Student: The target is an NADPH-dependent FMN reductase-like domain-containing protein from Alphaproteobacteria.

Target sequence: MADGSRFNVLTICGSLRKGSFNRQLMNTLPALAPPEMKLTEAPPFSGIPIYNFDIQNEQGFPAEVNTLADAIRAADGLIIVSPEYNWSIPGGLKNAIDWMSRMKDQPFAGKPVALQSAAGGLLGGSRMQYHLRQSLTSIDVFLFGRPEVLITFAAQKFDEAGNLKDDTARDLIKQQLADFAKFIVRVRD

Starting binder: MQEIINENLEMVAGDPKMYEIAKILIDGDQEDSEEVRETLENLTPDEAKVVKDLEKFFFERVQQ

All structures and binding effects discussed here are predicted by computation, not measured.

In the first trial, what comes of glutamine in place of the binder's Phe59?

Tutor: It is predicted to be advantageous and enters the working design. In the binder's fourth helix, Phe59 rests against target Thr152. Glutamine instead hydrogen bonds to Thr152 and the backbone of target Leu150. Satisfying these polar groups probably outweighs the few contacts lost elsewhere.

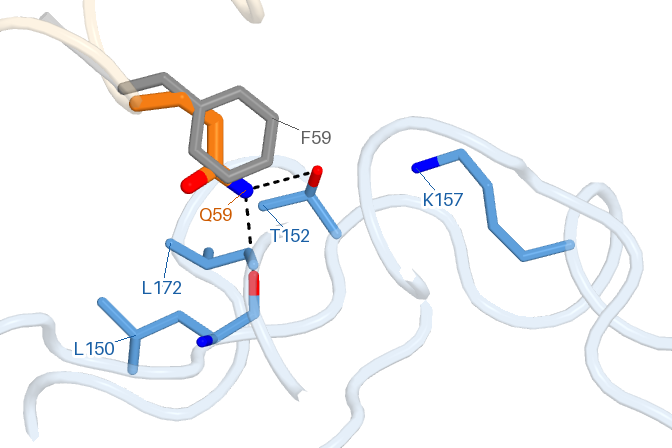
Glutamine (orange) in place of Phe59 (gray), with target Leu150, Thr152, Lys157 and Leu172 in blue. Throughout, dashed lines are the polar contacts of just the one model drawn; some don't hold up in repeat predictions, and the text doesn't count them.

Student: What about arginine in place of Val36, in the third helix?

Tutor: That is predicted to be severely damaging, so valine stays. Valine only grazes target Gly120 and Gly121, while arginine presses against them, and binder Met1, Ile5 and Ile26 lose contacts. The longer side chain may be nudging the binder out of position.

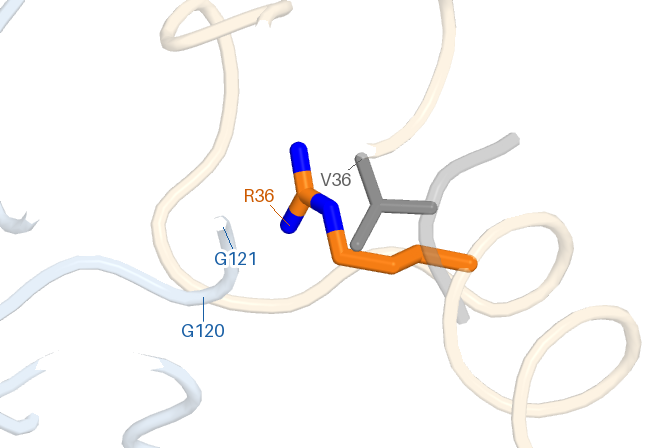
Arginine in place of Val36, beside target Gly120 and Gly121.

Student: And methionine in place of Ile26, with glutamate in place of Gln30?

Tutor: The pair is predicted to be strongly damaging and is dropped. In the second helix, methionine keeps isoleucine's contacts with target Leu122, Leu123 and Arg127. In the following loop, residue 30 trades its backbone hydrogen bond with target Gly120 for bonds to target Ser20, Phe21 and Asn22, the site binder Glu31 otherwise holds. That rearrangement may be the cost.

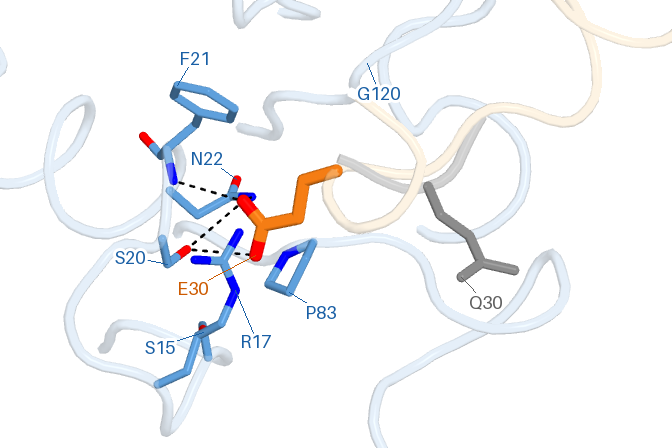
Glutamate in place of Gln30, with target Arg17, Ser20, Phe21, Asn22 and Gly120.

Student: What does glutamate in place of Gln30 do alone?

Tutor: It too is predicted to be strongly damaging and is not kept. Glu30 again enters that site, now forming a salt bridge with target Arg17, while binder Glu31 bonds to target Tyr85. The binder shifts, losing contacts with target Leu122, Leu123 and Ser126. Here the neighboring glutamates seem to compete for one site.

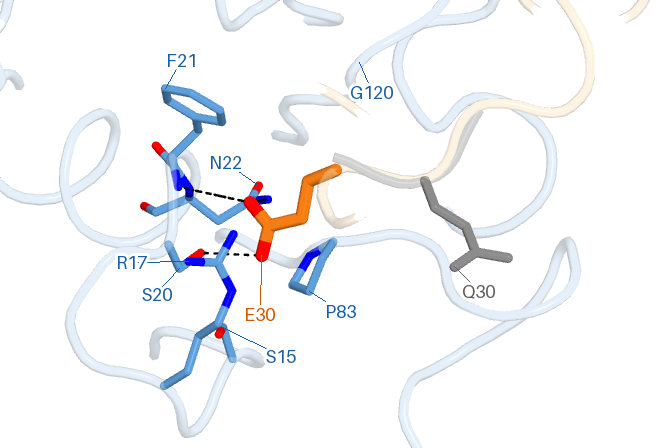
Glutamate in place of Gln30, with target Arg17, Ser20, Asn22 and Pro83.

Student: How about leucine in place of Glu55 and glycine in place of Gln63, both in the fourth helix?

Tutor: Together they are predicted to be severely damaging, and neither stays. Glu55 hydrogen bonds to target Thr152, lies against Phe153 and pairs with the positive Lys157, while Gln63 contacts the target loop from Arg146 to Glu148. The edited binder cannot be placed reliably, so its contacts are unknown. Lost polar bonds and a helix loosened by glycine are both plausible causes.

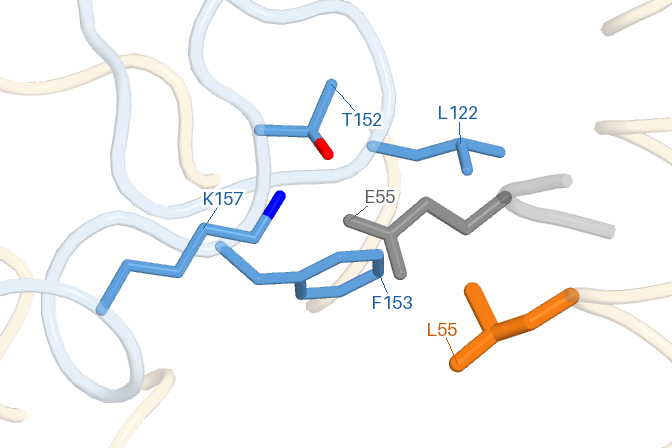
Leucine in place of Glu55, with target Leu122, Thr152, Phe153 and Lys157.

Student: And just asparagine in place of Glu55?

Tutor: This edit is predicted to be damaging, so glutamate remains. Asparagine still bonds to target Thr152 and touches Phe153, but it is shorter and neutral, and the salt bridge to target Lys157 disappears. That suggests the charge matters, although contacts also change around binder Asp29.

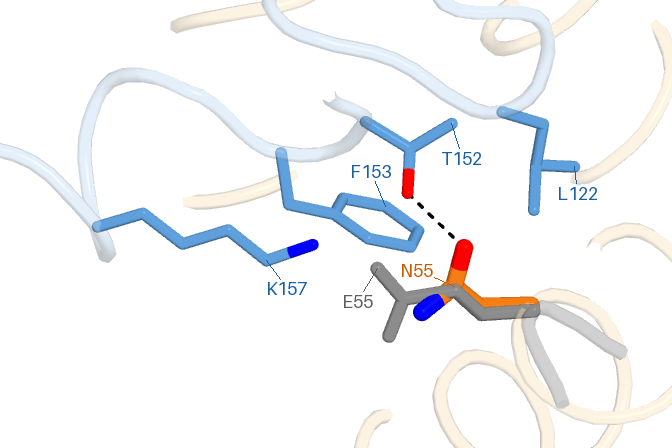
Asparagine in place of Glu55, near target Thr152, Phe153 and Lys157.

Student: What happens with asparagine in place of Gln30?

Tutor: It is predicted to be tolerated, with essentially no change, and the working design stays as it is. The backbone bond to target Gly120 goes, leaving only glancing contact there and at target Glu84. That bond appears dispensable.

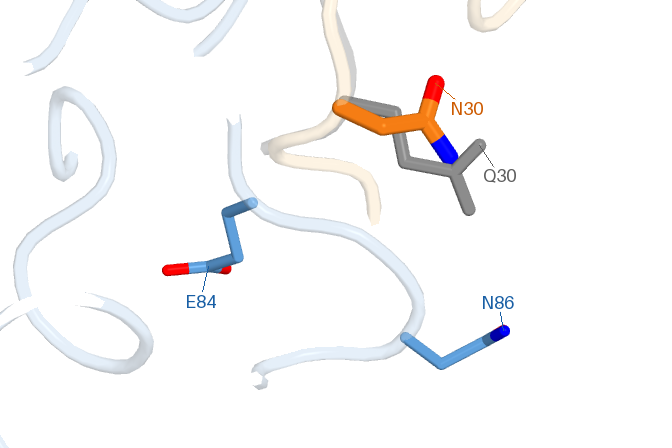
Asparagine in place of Gln30, with target Glu84 and Asn86.

Student: And isoleucine in place of Asp32, with glutamate in place of Gln64?

Tutor: These edits are predicted to be strongly damaging and are left behind. At loop position 32, either side chain only skims target Arg17. At the binder's tail, Gln64 has a backbone hydrogen bond to target Arg146, whereas glutamate makes no lasting contact. Binder Glu31 also loses a bond to target Asn22, and binder Leu54 parts from target Leu122. Removing a negative charge near Arg17 might contribute, but the contacts do not clearly explain so large an effect.

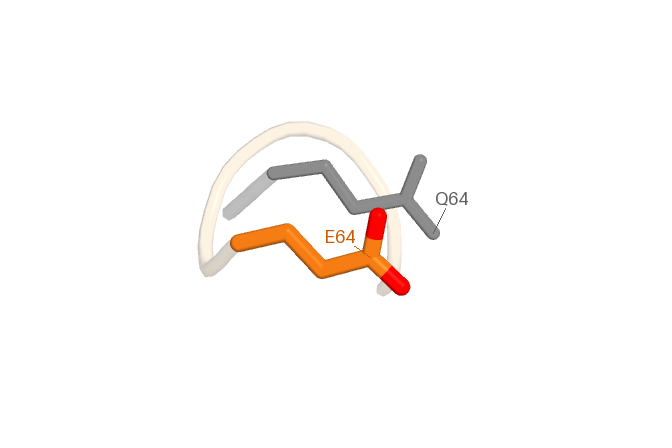
Glutamate in place of Gln64, with the old binder laid onto the new pose and no target residue close enough to draw.

Student: What about asparagine in place of Gly28 with glutamate in place of Gln30, both in the loop after the second helix?

Tutor: This combination is predicted to be advantageous, and both edits join Gln59 in the working design. Glu30 now lies against target Tyr85 and hydrogen bonds to the backbone of target Asn86. Binder Asp29 takes over the backbone bond with target Gly120, and binder Glu31 keeps its site.

Since Glu30 alone is predicted to be damaging, Asn28 makes the difference in this pairing, yet like glycine it only brushes target Gly121. Perhaps replacing a flexible glycine restricts the loop and steers Glu30 away from its neighbor's site. Whether Asn28 would help alone is unknown.

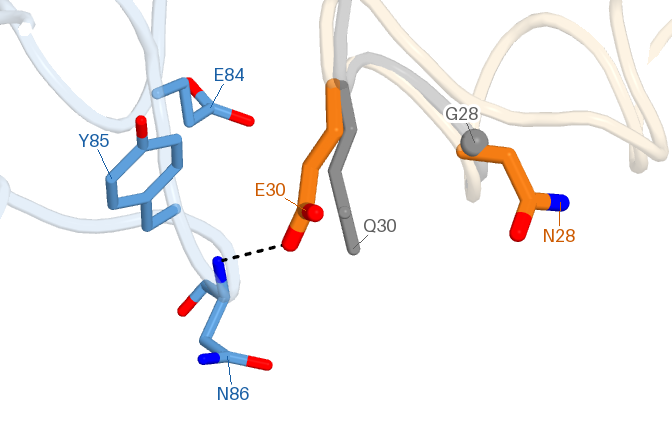
Glutamate in place of Gln30 and asparagine in place of Gly28, with target Glu84, Tyr85 and Asn86.

Student: What follows from methionine in place of Asp29 and proline in place of Glu30?

Tutor: They are predicted to be damaging, and neither is kept. Although Asp29 sits near the like-charged target Glu84, it hydrogen bonds to the target backbone from Gly121 through Gly125. A small carboxylate suits such a cradle of backbone amides. Methionine makes none of these bonds, and proline gives up the contacts with target Tyr85 and Asn86. Either loss could be responsible.

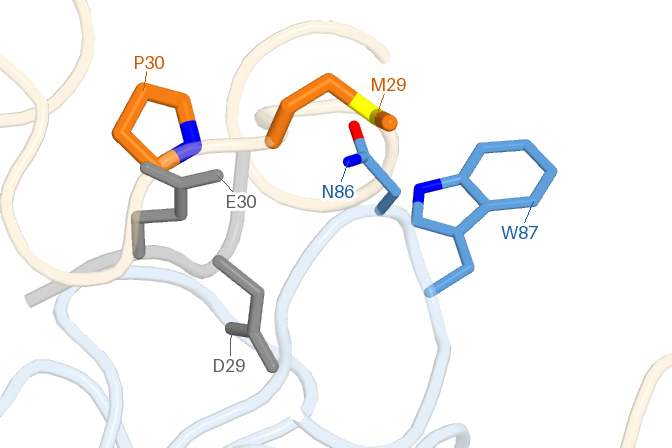
Methionine in place of Asp29 and proline in place of Glu30, near target Asn86 and Trp87, with the old binder laid onto the new pose.

Student: Back in the fourth helix, how about leucine in place of Val51 and proline in place of Glu55?

Tutor: The predicted effect is severely damaging, so the working design is unchanged. Valine rests on target Phe153, which leucine hardly reaches. Proline touches target Leu122, Thr152 and Phe153 but lacks glutamate's hydrogen bond and salt bridge. Having no backbone amide hydrogen, it may also distort the helix.

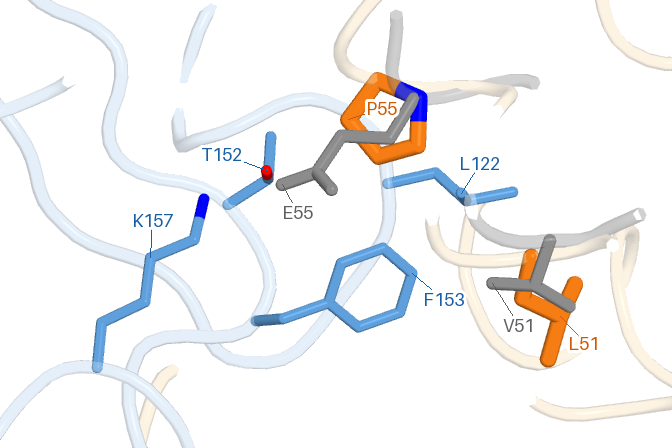
Proline in place of Glu55 and leucine in place of Val51, with target Leu122, Thr152, Phe153 and Lys157.

Student: And alanine in place of Val51, with isoleucine in place of Glu55?

Tutor: This pair is also predicted to be severely damaging and is discarded. The smaller alanine loses contact with target Phe153. Isoleucine lies against target Leu122 and Phe153 but cannot bond to Thr152 or Lys157. Every replacement of Glu55 so far removes its charge and fares worse, which suggests that nonpolar contact is a poor substitute, though position 51 may share the blame here.

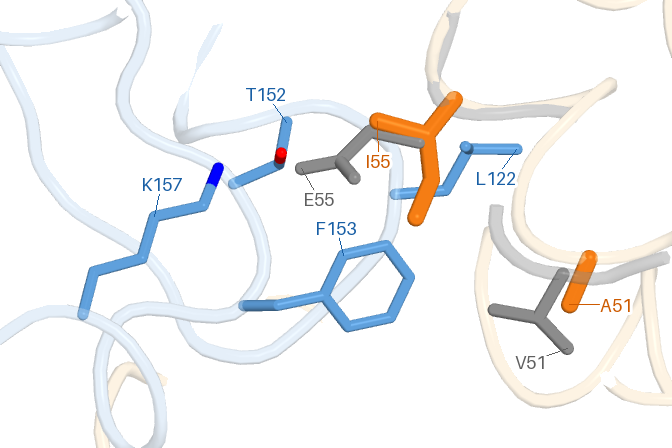
Isoleucine in place of Glu55 and alanine in place of Val51, with target Leu122, Thr152, Phe153 and Lys157.

Student: What about proline in place of Glu31 and isoleucine in place of Val62?

Tutor: Together these are predicted to be strongly damaging, and both are dropped. Near the end of the fourth helix, isoleucine touches target Leu150 as valine does, although binder Phe58 loses its contact there. In the loop, proline gives up the salt bridge with target Arg17 and the hydrogen bonds to Ser20, Phe21 and Asn22. That is the likelier cause, though this trial does not separate the edits.

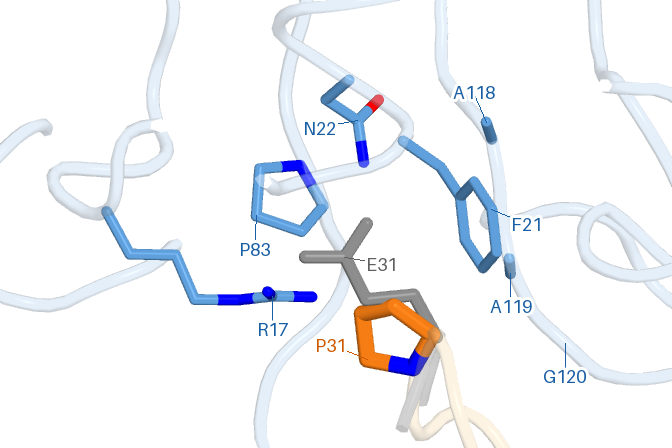
Proline in place of Glu31, with target Arg17, Phe21, Asn22, Pro83 and Gly120.

Student: How does the binder fare with aspartate in place of Glu30 and serine in place of Glu31?

Tutor: The combination is predicted to be damaging, so both glutamates stay. Aspartate only grazes target Tyr85 and Asn86, without the hydrogen bond. Serine touches target Ala119 and makes none of glutamate's bonds around Arg17, probably because it is short and uncharged.

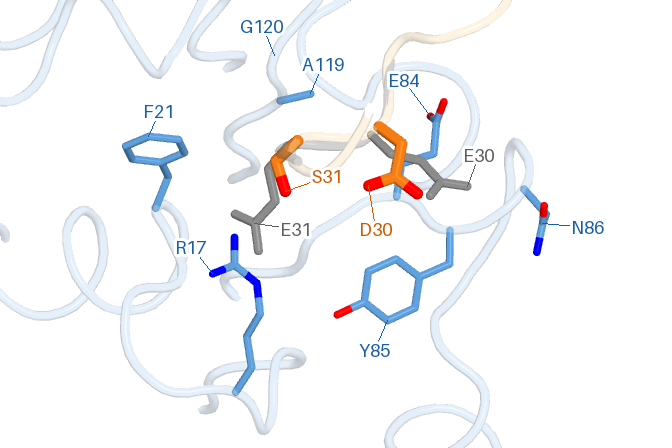
Serine in place of Glu31 and aspartate in place of Glu30, with target Arg17, Tyr85, Asn86 and Ala119.

Student: And glutamine in place of Glu31?

Tutor: That edit is predicted to be damaging and is not adopted. Glutamine has nearly the same shape and still hydrogen bonds to target Arg17 and the backbone of Phe21, adding a bond to Gly19. But the salt bridge is gone, along with the bonds to target Ser20 and Asn22. The site appears to favor a negative charge as well as the length to reach it.

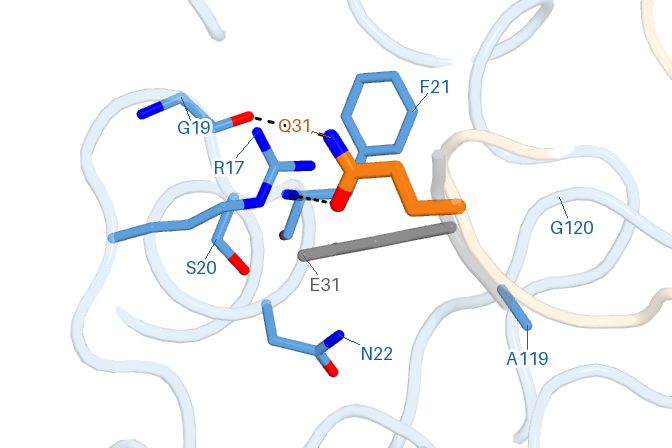
Glutamine in place of Glu31, with target Arg17, Gly19, Ser20, Phe21 and Asn22.

Student: What does aspartate in place of Glu30 do by itself?

Tutor: It is predicted to be tolerated, making no real difference, and the working design keeps glutamate. Aspartate retains the bond to the backbone of target Asn86 but no longer lies against Tyr85, so that contact seems minor. This also points to serine at 31 as the main problem in the earlier pair.

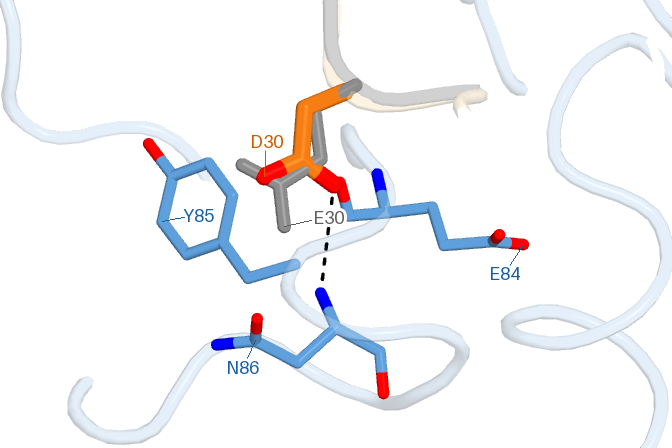
Aspartate in place of Glu30, with target Glu84, Tyr85 and Asn86.

Student: Which design comes out best overall?

Tutor: The one with asparagine in place of Gly28, glutamate in place of Gln30 and glutamine in place of Phe59. It is predicted to be far better than the starting binder, and its interface is modelled with confidence.

Final binder: MQEIINENLEMVAGDPKMYEIAKILIDNDEEDSEEVRETLENLTPDEAKVVKDLEKFFQERVQQ

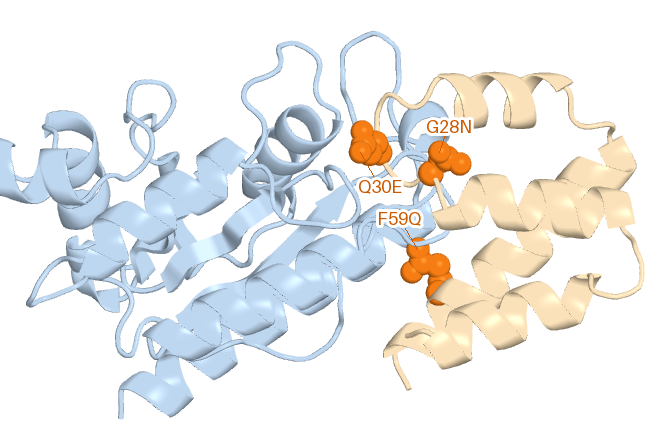
The whole final complex, with the target in pale blue, the binder in pale orange and the side chains that differ from the start as orange spheres.

Student: So what does this target want from a binder?

Tutor: The predictions favor an acidic loop and a helix that mixes polar and nonpolar contacts. In the binder's loop, they favor glutamate at 31 for the target site formed by Arg17, Ser20 and Asn22. Aspartate at 29 suits the target backbone from Gly121 to Gly125, though it is never edited alone. Position 30 can be glutamate or aspartate, bonding to target Asn86, when asparagine is at 28.

In the fourth helix, they favor glutamate at 55 for target Lys157 and Thr152, and glutamine at 59 for Thr152 and the backbone of Leu150. Around these, binder Leu25, Ile26, Leu40, Val51, Leu54, Phe58 and Val62 cover target Leu122, Leu123, Leu150 and Phe153, although no trial isolates their contributions.

The predictions argue against removing the charge at 31 or 55, putting a bulky arginine at 36, or placing glutamate at 30 while glycine remains at 28. Proline at 30, 31 or 55 also fares poorly, though always alongside another edit.